A glycine sits in the middle of a helix, leaving an opening where a side chain would normally stand. It marks our site on an AraC/XylS-type helix-turn-helix domain protein from an Acidobacteriota bacterium.

Here is the target: MDHRVEITIRSMTERMAEPLRMPGLADDVRLSPSRLSHLFIRETGVSPVRYLRMVRLGRAARLLDETVLSVKEVMAVVGCTDPSHFSRDFRRLHGAGPRAYRRRCRGPGRQTASAA

And here is our starting minibinder, 93 residues long: MKALYTYNLKEDSKRPPDELLAEDEPAVFEAKHPEKGFLRVELFRKDGFLRAKVIFVSKDGDEEEFNIVIPPEFEDMSVEEVLGFIILLMFDD

Here is the predicted structure of the unmutated complex.
């Protein structure tokens, strides 16, 4: 994988709470926004904008599982600003809304004896 | 849309991908979308990244291949959640 794409992925992971925008991301690796976008899609199969959104939603799921932060606080930590879009996208990606997801993770761990 | 497809592996879909991949082969999953067609997803690790080779077969029999790098934030999640990410990328705008 191109090291500039790896740097961009790391930036998304480490700095997701910031208003990361294509010009800033591209500037960090000395590319134009268009060049970074094309390179990123070629290397990952996904546009940078969609990839960042998914990274944020993945981290949000971990925070719901591992902390007692409210949904609003989780959104702030991961850099999501629109509650309705967040809840919709979270449900589409994880199969349940944020509160329902947390309840599943806080259960007694794996299901009883059943392997299904 | 996520509620519209079915996993072929019941028990393994609840486990993180790394529990399946440590066994020396790509983990293979299949899903059917009632309106769009059939997906075959091969999960594997290369160059430190979890990757998906996705073969989509439309209802008309057209076949397309997609290669996706799974975000590191999803690697500790269940296969079910990783497949949801793939479905969202392919069928949701």
């Amino acid at each position: 994988m191109d090291h500039r794409v790896e740097i961009t992925i790391r930036s998304m992971t480490e700095r997701m709470a910031e208003p990361l925008r294509m010009p800033g991301l591209a500037d960090d690796v000395r590319l134009s926004p268009s060049r970074l976008s094309h390179l990123f899609i070629r290397e990952t199969g996904v546009s940078p904008v969609r990839y960042l959104r998914m990274v944020r939603l993945g981290r949000a799921a971990r925070l719901l599982d591992e902390t007692v932060l409210s949904v609003k606080e989780v959104m702030a930590v991961v850099g999501c600003t629109d509650p309705s879009h967040f809840s919709r996208d979270f449900r589409r990606l994880h199969g349940a809304g944020p509160r329902a997801y947390r309840r599943r993770c806080r259960g007694p761990g794996r299901q009883t004896a059943s392997a299904a | 849309m996520k509620a519209l497809y079915t996993y072929n592996l019941k028990e393994d879909s609840k486990r993180p991908p790394d529990e399946l991949l440590a066994e020396d082969e790509p983990a293979v999953f299949e899903a059917k979308h009632p309106e769009k067609g059939f997906l075959r997803v091969e999960l594997f690790r290369k160059d430190g990244f979890l990757r998906a080779k996705v073969i989509f077969v439309s209802k008309d029999g057209d076949e397309e291949e997609f290669n996706i790098v799974i975000p590191p934030e999803f690697e500790d999640m269940s296969v079910e959640e990783v497949l949801g990410f793939i479905i969202l990328l392919m069928f949701d705008d």

Every structure and binding change you will hear about comes from computation, with nothing measured in the lab.

That glycine is the target's G58. The binder lays a loop, P71 through M77, against its helix, while binder strands reach the target's M1 and T44 and a binder helix meets its R50, M54, R92 and L93. A script picks mutations, and each candidate is compared with the incumbent, the best design so far.

The predicted outcome of R51H/F74L for engagement of the target is no change. Binder loop residue F74 packs against the target's M54, G58 and L93, which leucine only grazes, and H51 loses faint strand contacts. A smaller hydrophobic group seems tolerable, but the starting design stays.

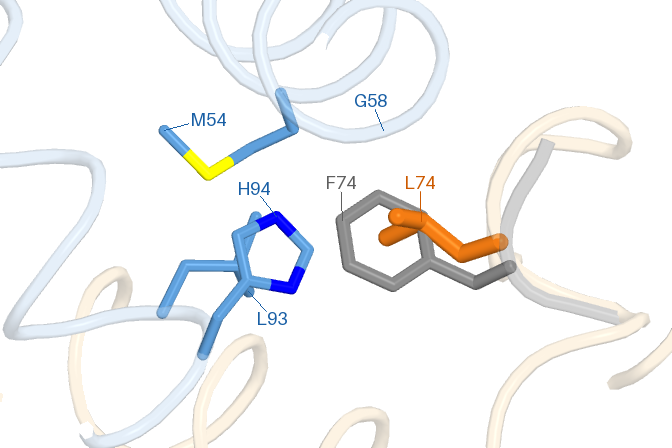
F74L beside target M54, G58, L93 and H94, with the old side chain gray, the new one orange and target residues blue. Only one of the repeated predictions is pictured each time, with dashes for its possible hydrogen bonds; the description keeps to bonds found in a majority of the models.

P71R/M77F on the target: probable severe impairment. The model cannot place this binder confidently, and we drop it. In the binder's loop, P71 rests on target Y51 and V55, and M77 on G58 and H94. A long, charged arginine may suit that nonpolar patch poorly, though the phenylalanine could also be responsible.

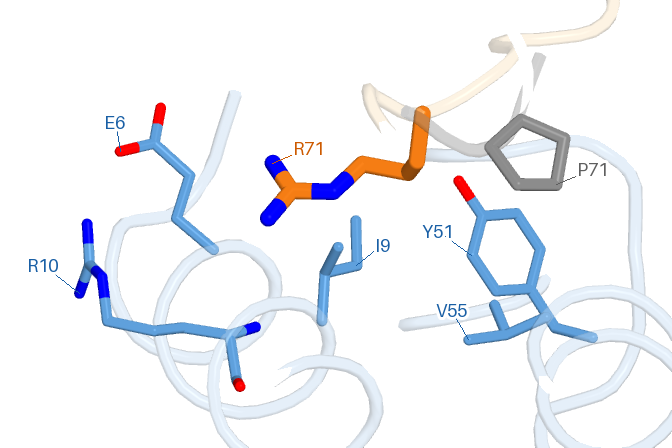
P71R, laid onto the earlier design's pose, near target I9, Y51 and V55.

The computed verdict on R15E/F85N is reduced binding. Binder position 15 makes no steady contact either way. On the binder's helix, N85 still touches target M54 and L93, as phenylalanine did, and binder N67 gains a backbone hydrogen bond to target G45. A polar amide may sit badly against those greasy neighbors, but the contacts show no clear loss. Neither mutation stays.

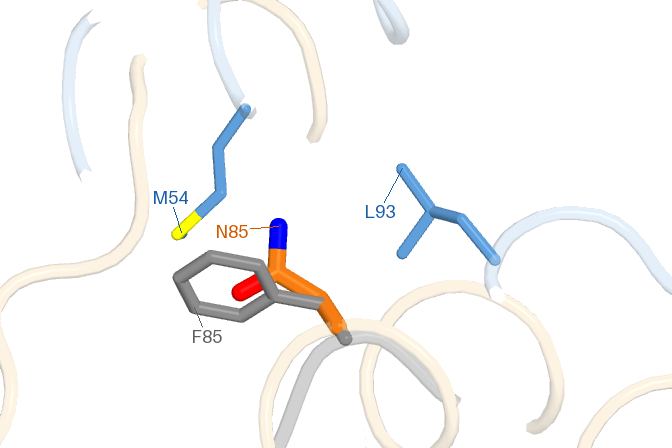
F85N with target M54 and L93.

For L88F/D93Q, the model expects binding to rise. The binder helix's new F88 keeps leucine's packing on target M54, R92 and L93, without its backbone hydrogen bond to R50. The binder's tail residue 93 only brushes target R50, before and after. The ring may offer more surface, but credit belongs to the pair, which gives us a new incumbent.

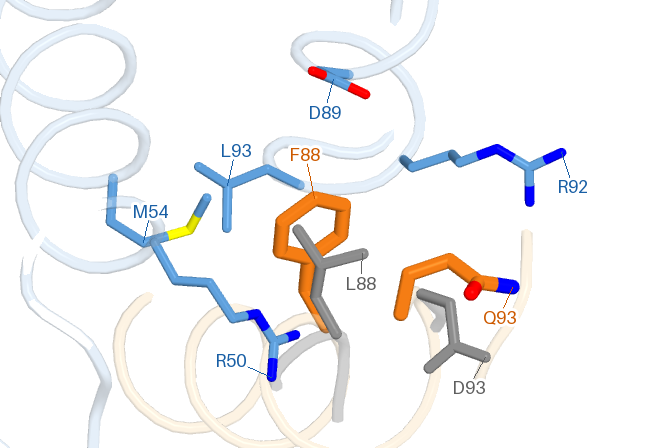
L88F/D93Q among target R50, M54, R92 and L93.

The predicted outcome of P71L/D76A is a large loss. No reliable pose emerges, so the incumbent stands. The binder loop gives up its proline against target Y51 and V55, and the aspartate that initially paired with target R62. Leucine is nonpolar too, so proline's rigidity may matter, although D76A clouds that inference.

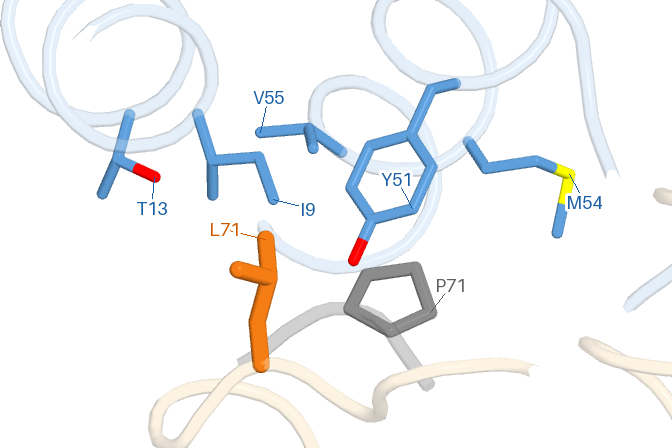
P71L near target Y51, M54 and V55.

V69L/L89I on the target: probably a wash. Binder strand residue 69 trades packing on target M1 for Y51 while keeping its backbone hydrogen bond to T44, a bond that needs no particular side chain. Binder I89 adds target M54 to leucine's V46 and R50. We keep neither swap.

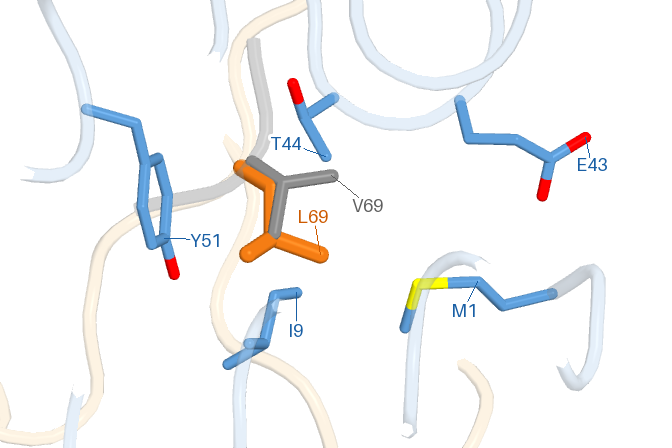
V69L with target M1, T44 and Y51.

The modelled verdict on I68D/E73D/E81D/Q93R is sharply reduced binding. With no trustworthy pose, we can only consider what is disturbed. Binder E73 forms a salt bridge with target R59, and binder E81 hydrogen-bonds to target Y101; aspartates may fall short of both. The other mutations put charges near target V46 and R50. We cannot separate the causes, and all are discarded.

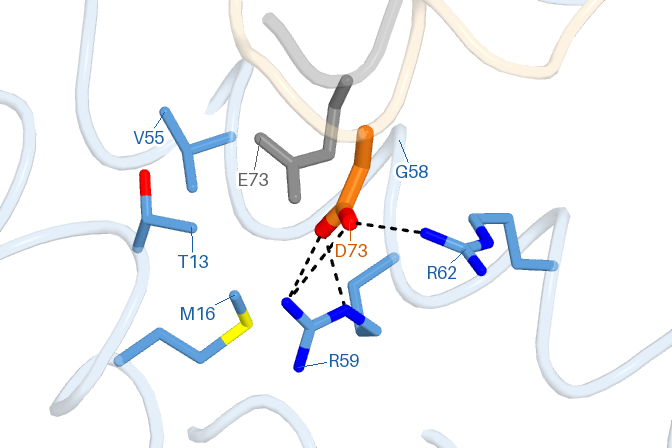
E73D near target V55, G58, R59 and R62.

For F49L/F85V, the model expects binding to fall. Binder strand residue F49 spans target M1, E6 and I9, whereas leucine reaches only M1. Binder V85 retains the contacts with target M54 and L93. The lost aromatic reach at 49 is a plausible cause, and the incumbent holds.

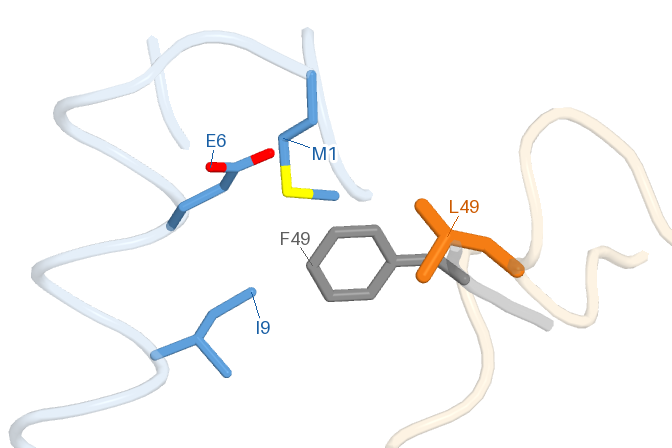
F49L with target M1, E6 and I9.

The predicted outcome of I68V/E81Q/G84N/L89A is an improvement. On the binder's helix, Q81 preserves the hydrogen bond to target Y101 without a charge, and A89 shifts its packing from target V46 and R50 to M54. Binder positions 68 and 84 remain marginal contacts. Some packing elsewhere disappears, so the contacts do not explain the gain. All four mutations enter the incumbent.

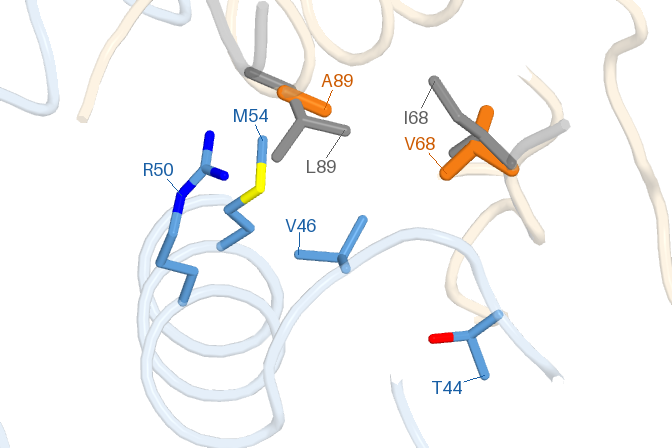
L89A and I68V near target T44, V46, R50 and M54.

D76P/A89L on the target: likely no difference. Restoring the binder's L89 recovers target V46 in place of M54, while binder position 76 just skims target R62 as either residue. Extra bulk at 89 seems to buy little, and we leave both behind.

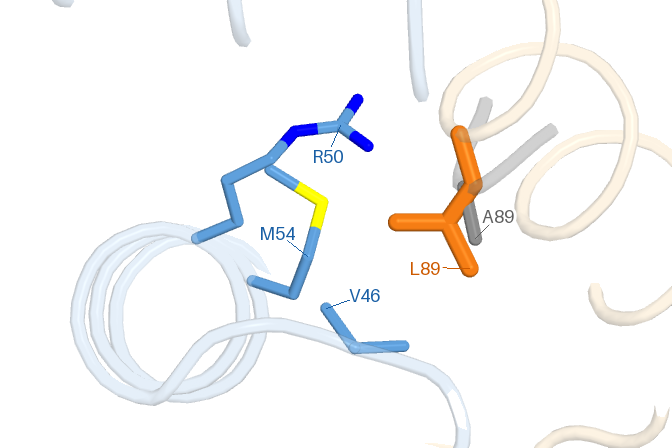
A89L with target V46, R50 and M54.

The computed verdict on M77L/F91E is improved binding. Binder helix residue F91 has no steady partner, but glutamate there forms a salt bridge with target R92. Binder L77 touches target G58 more lightly than methionine did, and binder Q81 gains a hydrogen bond to target H94. The new charge pair is an appealing explanation, though untested alone. This becomes the incumbent.

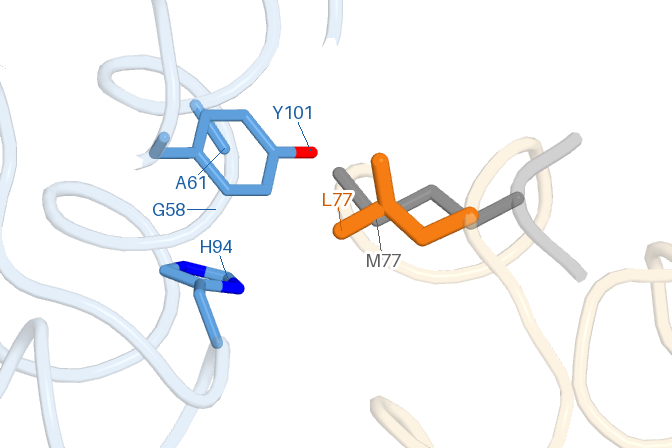
M77L near target G58, A61, H94 and Y101.

For E73V/F88A, the model expects binding to strengthen. Binder V73 gives up the salt bridge to target R59 but still packs on V55 and G58, a surface suited to a compact nonpolar group. Binder A88 keeps only target R92 from the ring's broad footprint. Smaller side chains may let the surfaces settle together, though the contacts alone would not suggest a gain. Both carry forward.

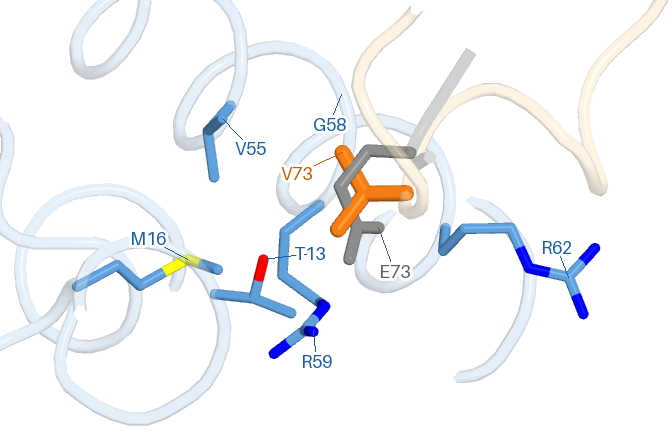
E73V with target V55, G58, R59 and R62.

The predicted outcome of F49Y/F85A is essentially no change. Binder Y49 keeps an aromatic ring on target M1 and E6 but loses I9. Binder A85 touches target L93 instead of M54, so a large side chain there appears dispensable. The incumbent remains.

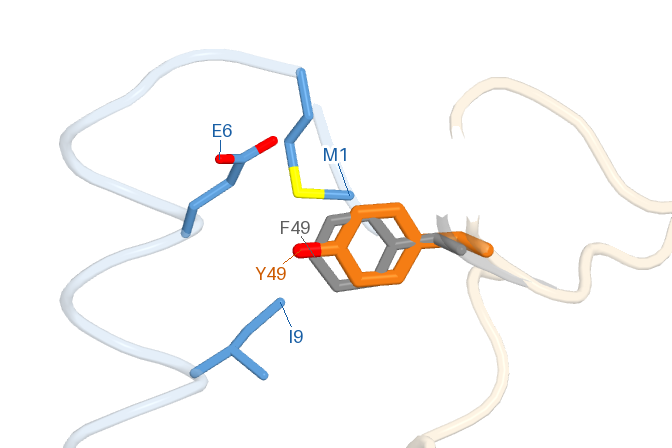
F49Y with target M1, E6 and I9.

I70T/L77H on the target: probable impairment. Binder loop position 70 stays at the fringe of target Y51. Binder H77 keeps leucine's contact with target R62 and adds a hydrogen bond to the G58 backbone, but the binder helix loses its Q81 bond to target H94 and its E91 bridge to target R92. That may be a poor trade, and we pass.

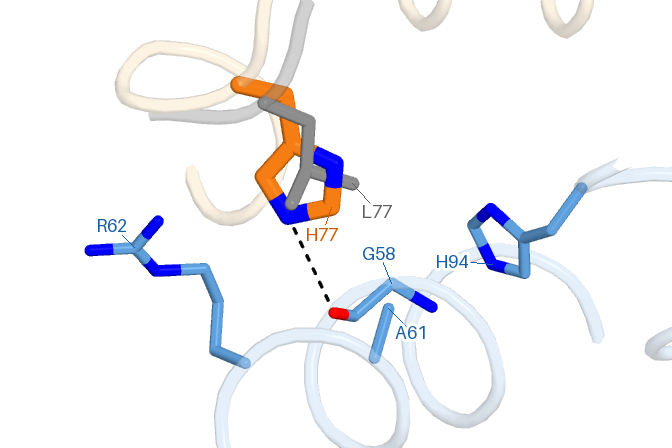
L77H near target G58, A61, R62 and H94.

The modelled verdict on R51P/Q81I is greatly reduced binding. Binder I81 packs on target L93 and H94 but cannot make glutamine's hydrogen bonds to H94 and Y101. Binder position 51 had little contact to lose, yet proline could distort its strand. Either may hurt, and neither stays.

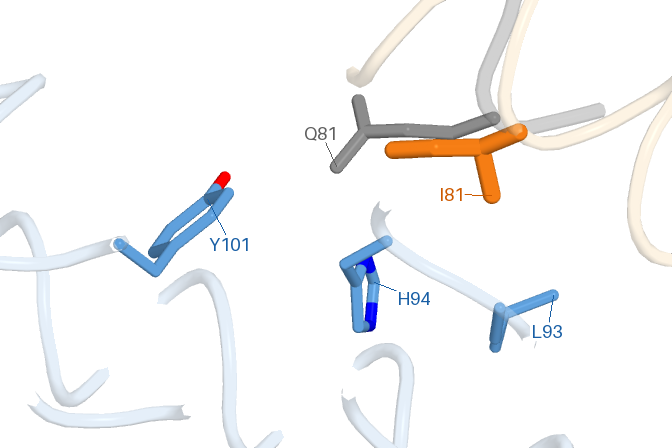
Q81I with target L93, H94 and Y101.

For F74H/F85W, the model expects binding to fall steeply. Binder H74 hydrogen-bonds to the target's M54 backbone and still touches G58, but loses packing on M54 and L93. Binder W85 adds target L93 to its M54 contact, while binder Q81 and N84 lose hydrogen bonds to target H94 and L93. Polarity in a hydrophobic hollow, crowding by tryptophan, or both could be responsible. The incumbent survives.

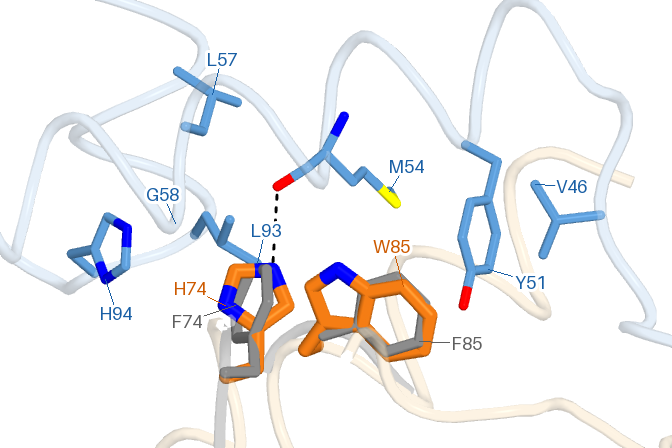
F74H/F85W among target Y51, M54, G58, L93 and H94.

So the best design is the one that gained E73V/F88A, with a confident modelled interface and predicted binding far better than the start: MKALYTYNLKEDSKRPPDELLAEDEPAVFEAKHPEKGFLRVELFRKDGFLRAKVIFVSKDGDEEEFNVVIPPVFEDLSVEQVLNFIIAAMEDQ

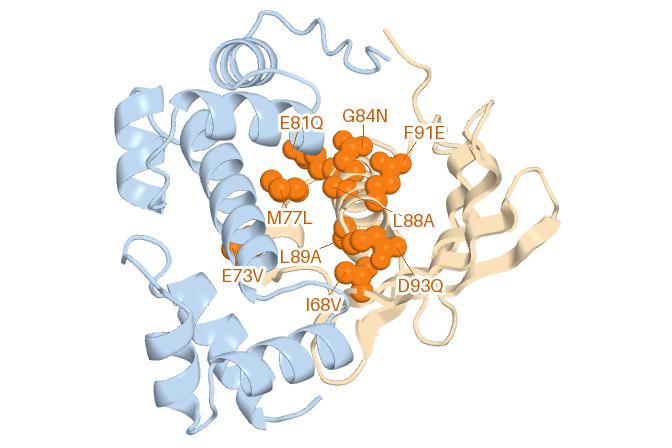
The final complex, with the target pale blue, the binder pale orange and side chains that differ from the start as orange spheres.

What does this target want? The predictions favor a nonpolar binder loop, with proline at 71 against target Y51 and V55, valine at 73 over V55 and G58, and phenylalanine or leucine at 74 by M54 and L93. They favor an aromatic at binder 49 by target M1 and E6, and backbone pairing between binder 69 and target T44.

On the binder's helix, they favor glutamine at 81 for target H94 and Y101, asparagine at 84 for the L93 backbone, and acids at 91 and 92 facing target R92 and R50. Alanine suffices at binder 88 and 89.

Because mutations came in groups, the cautions are tentative. The predictions disfavor replacing the binder's P71, putting histidine at 74 or 77, asparagine or tryptophan at 85, or proline in the strand at 51, and giving up the hydrogen bonds at 81.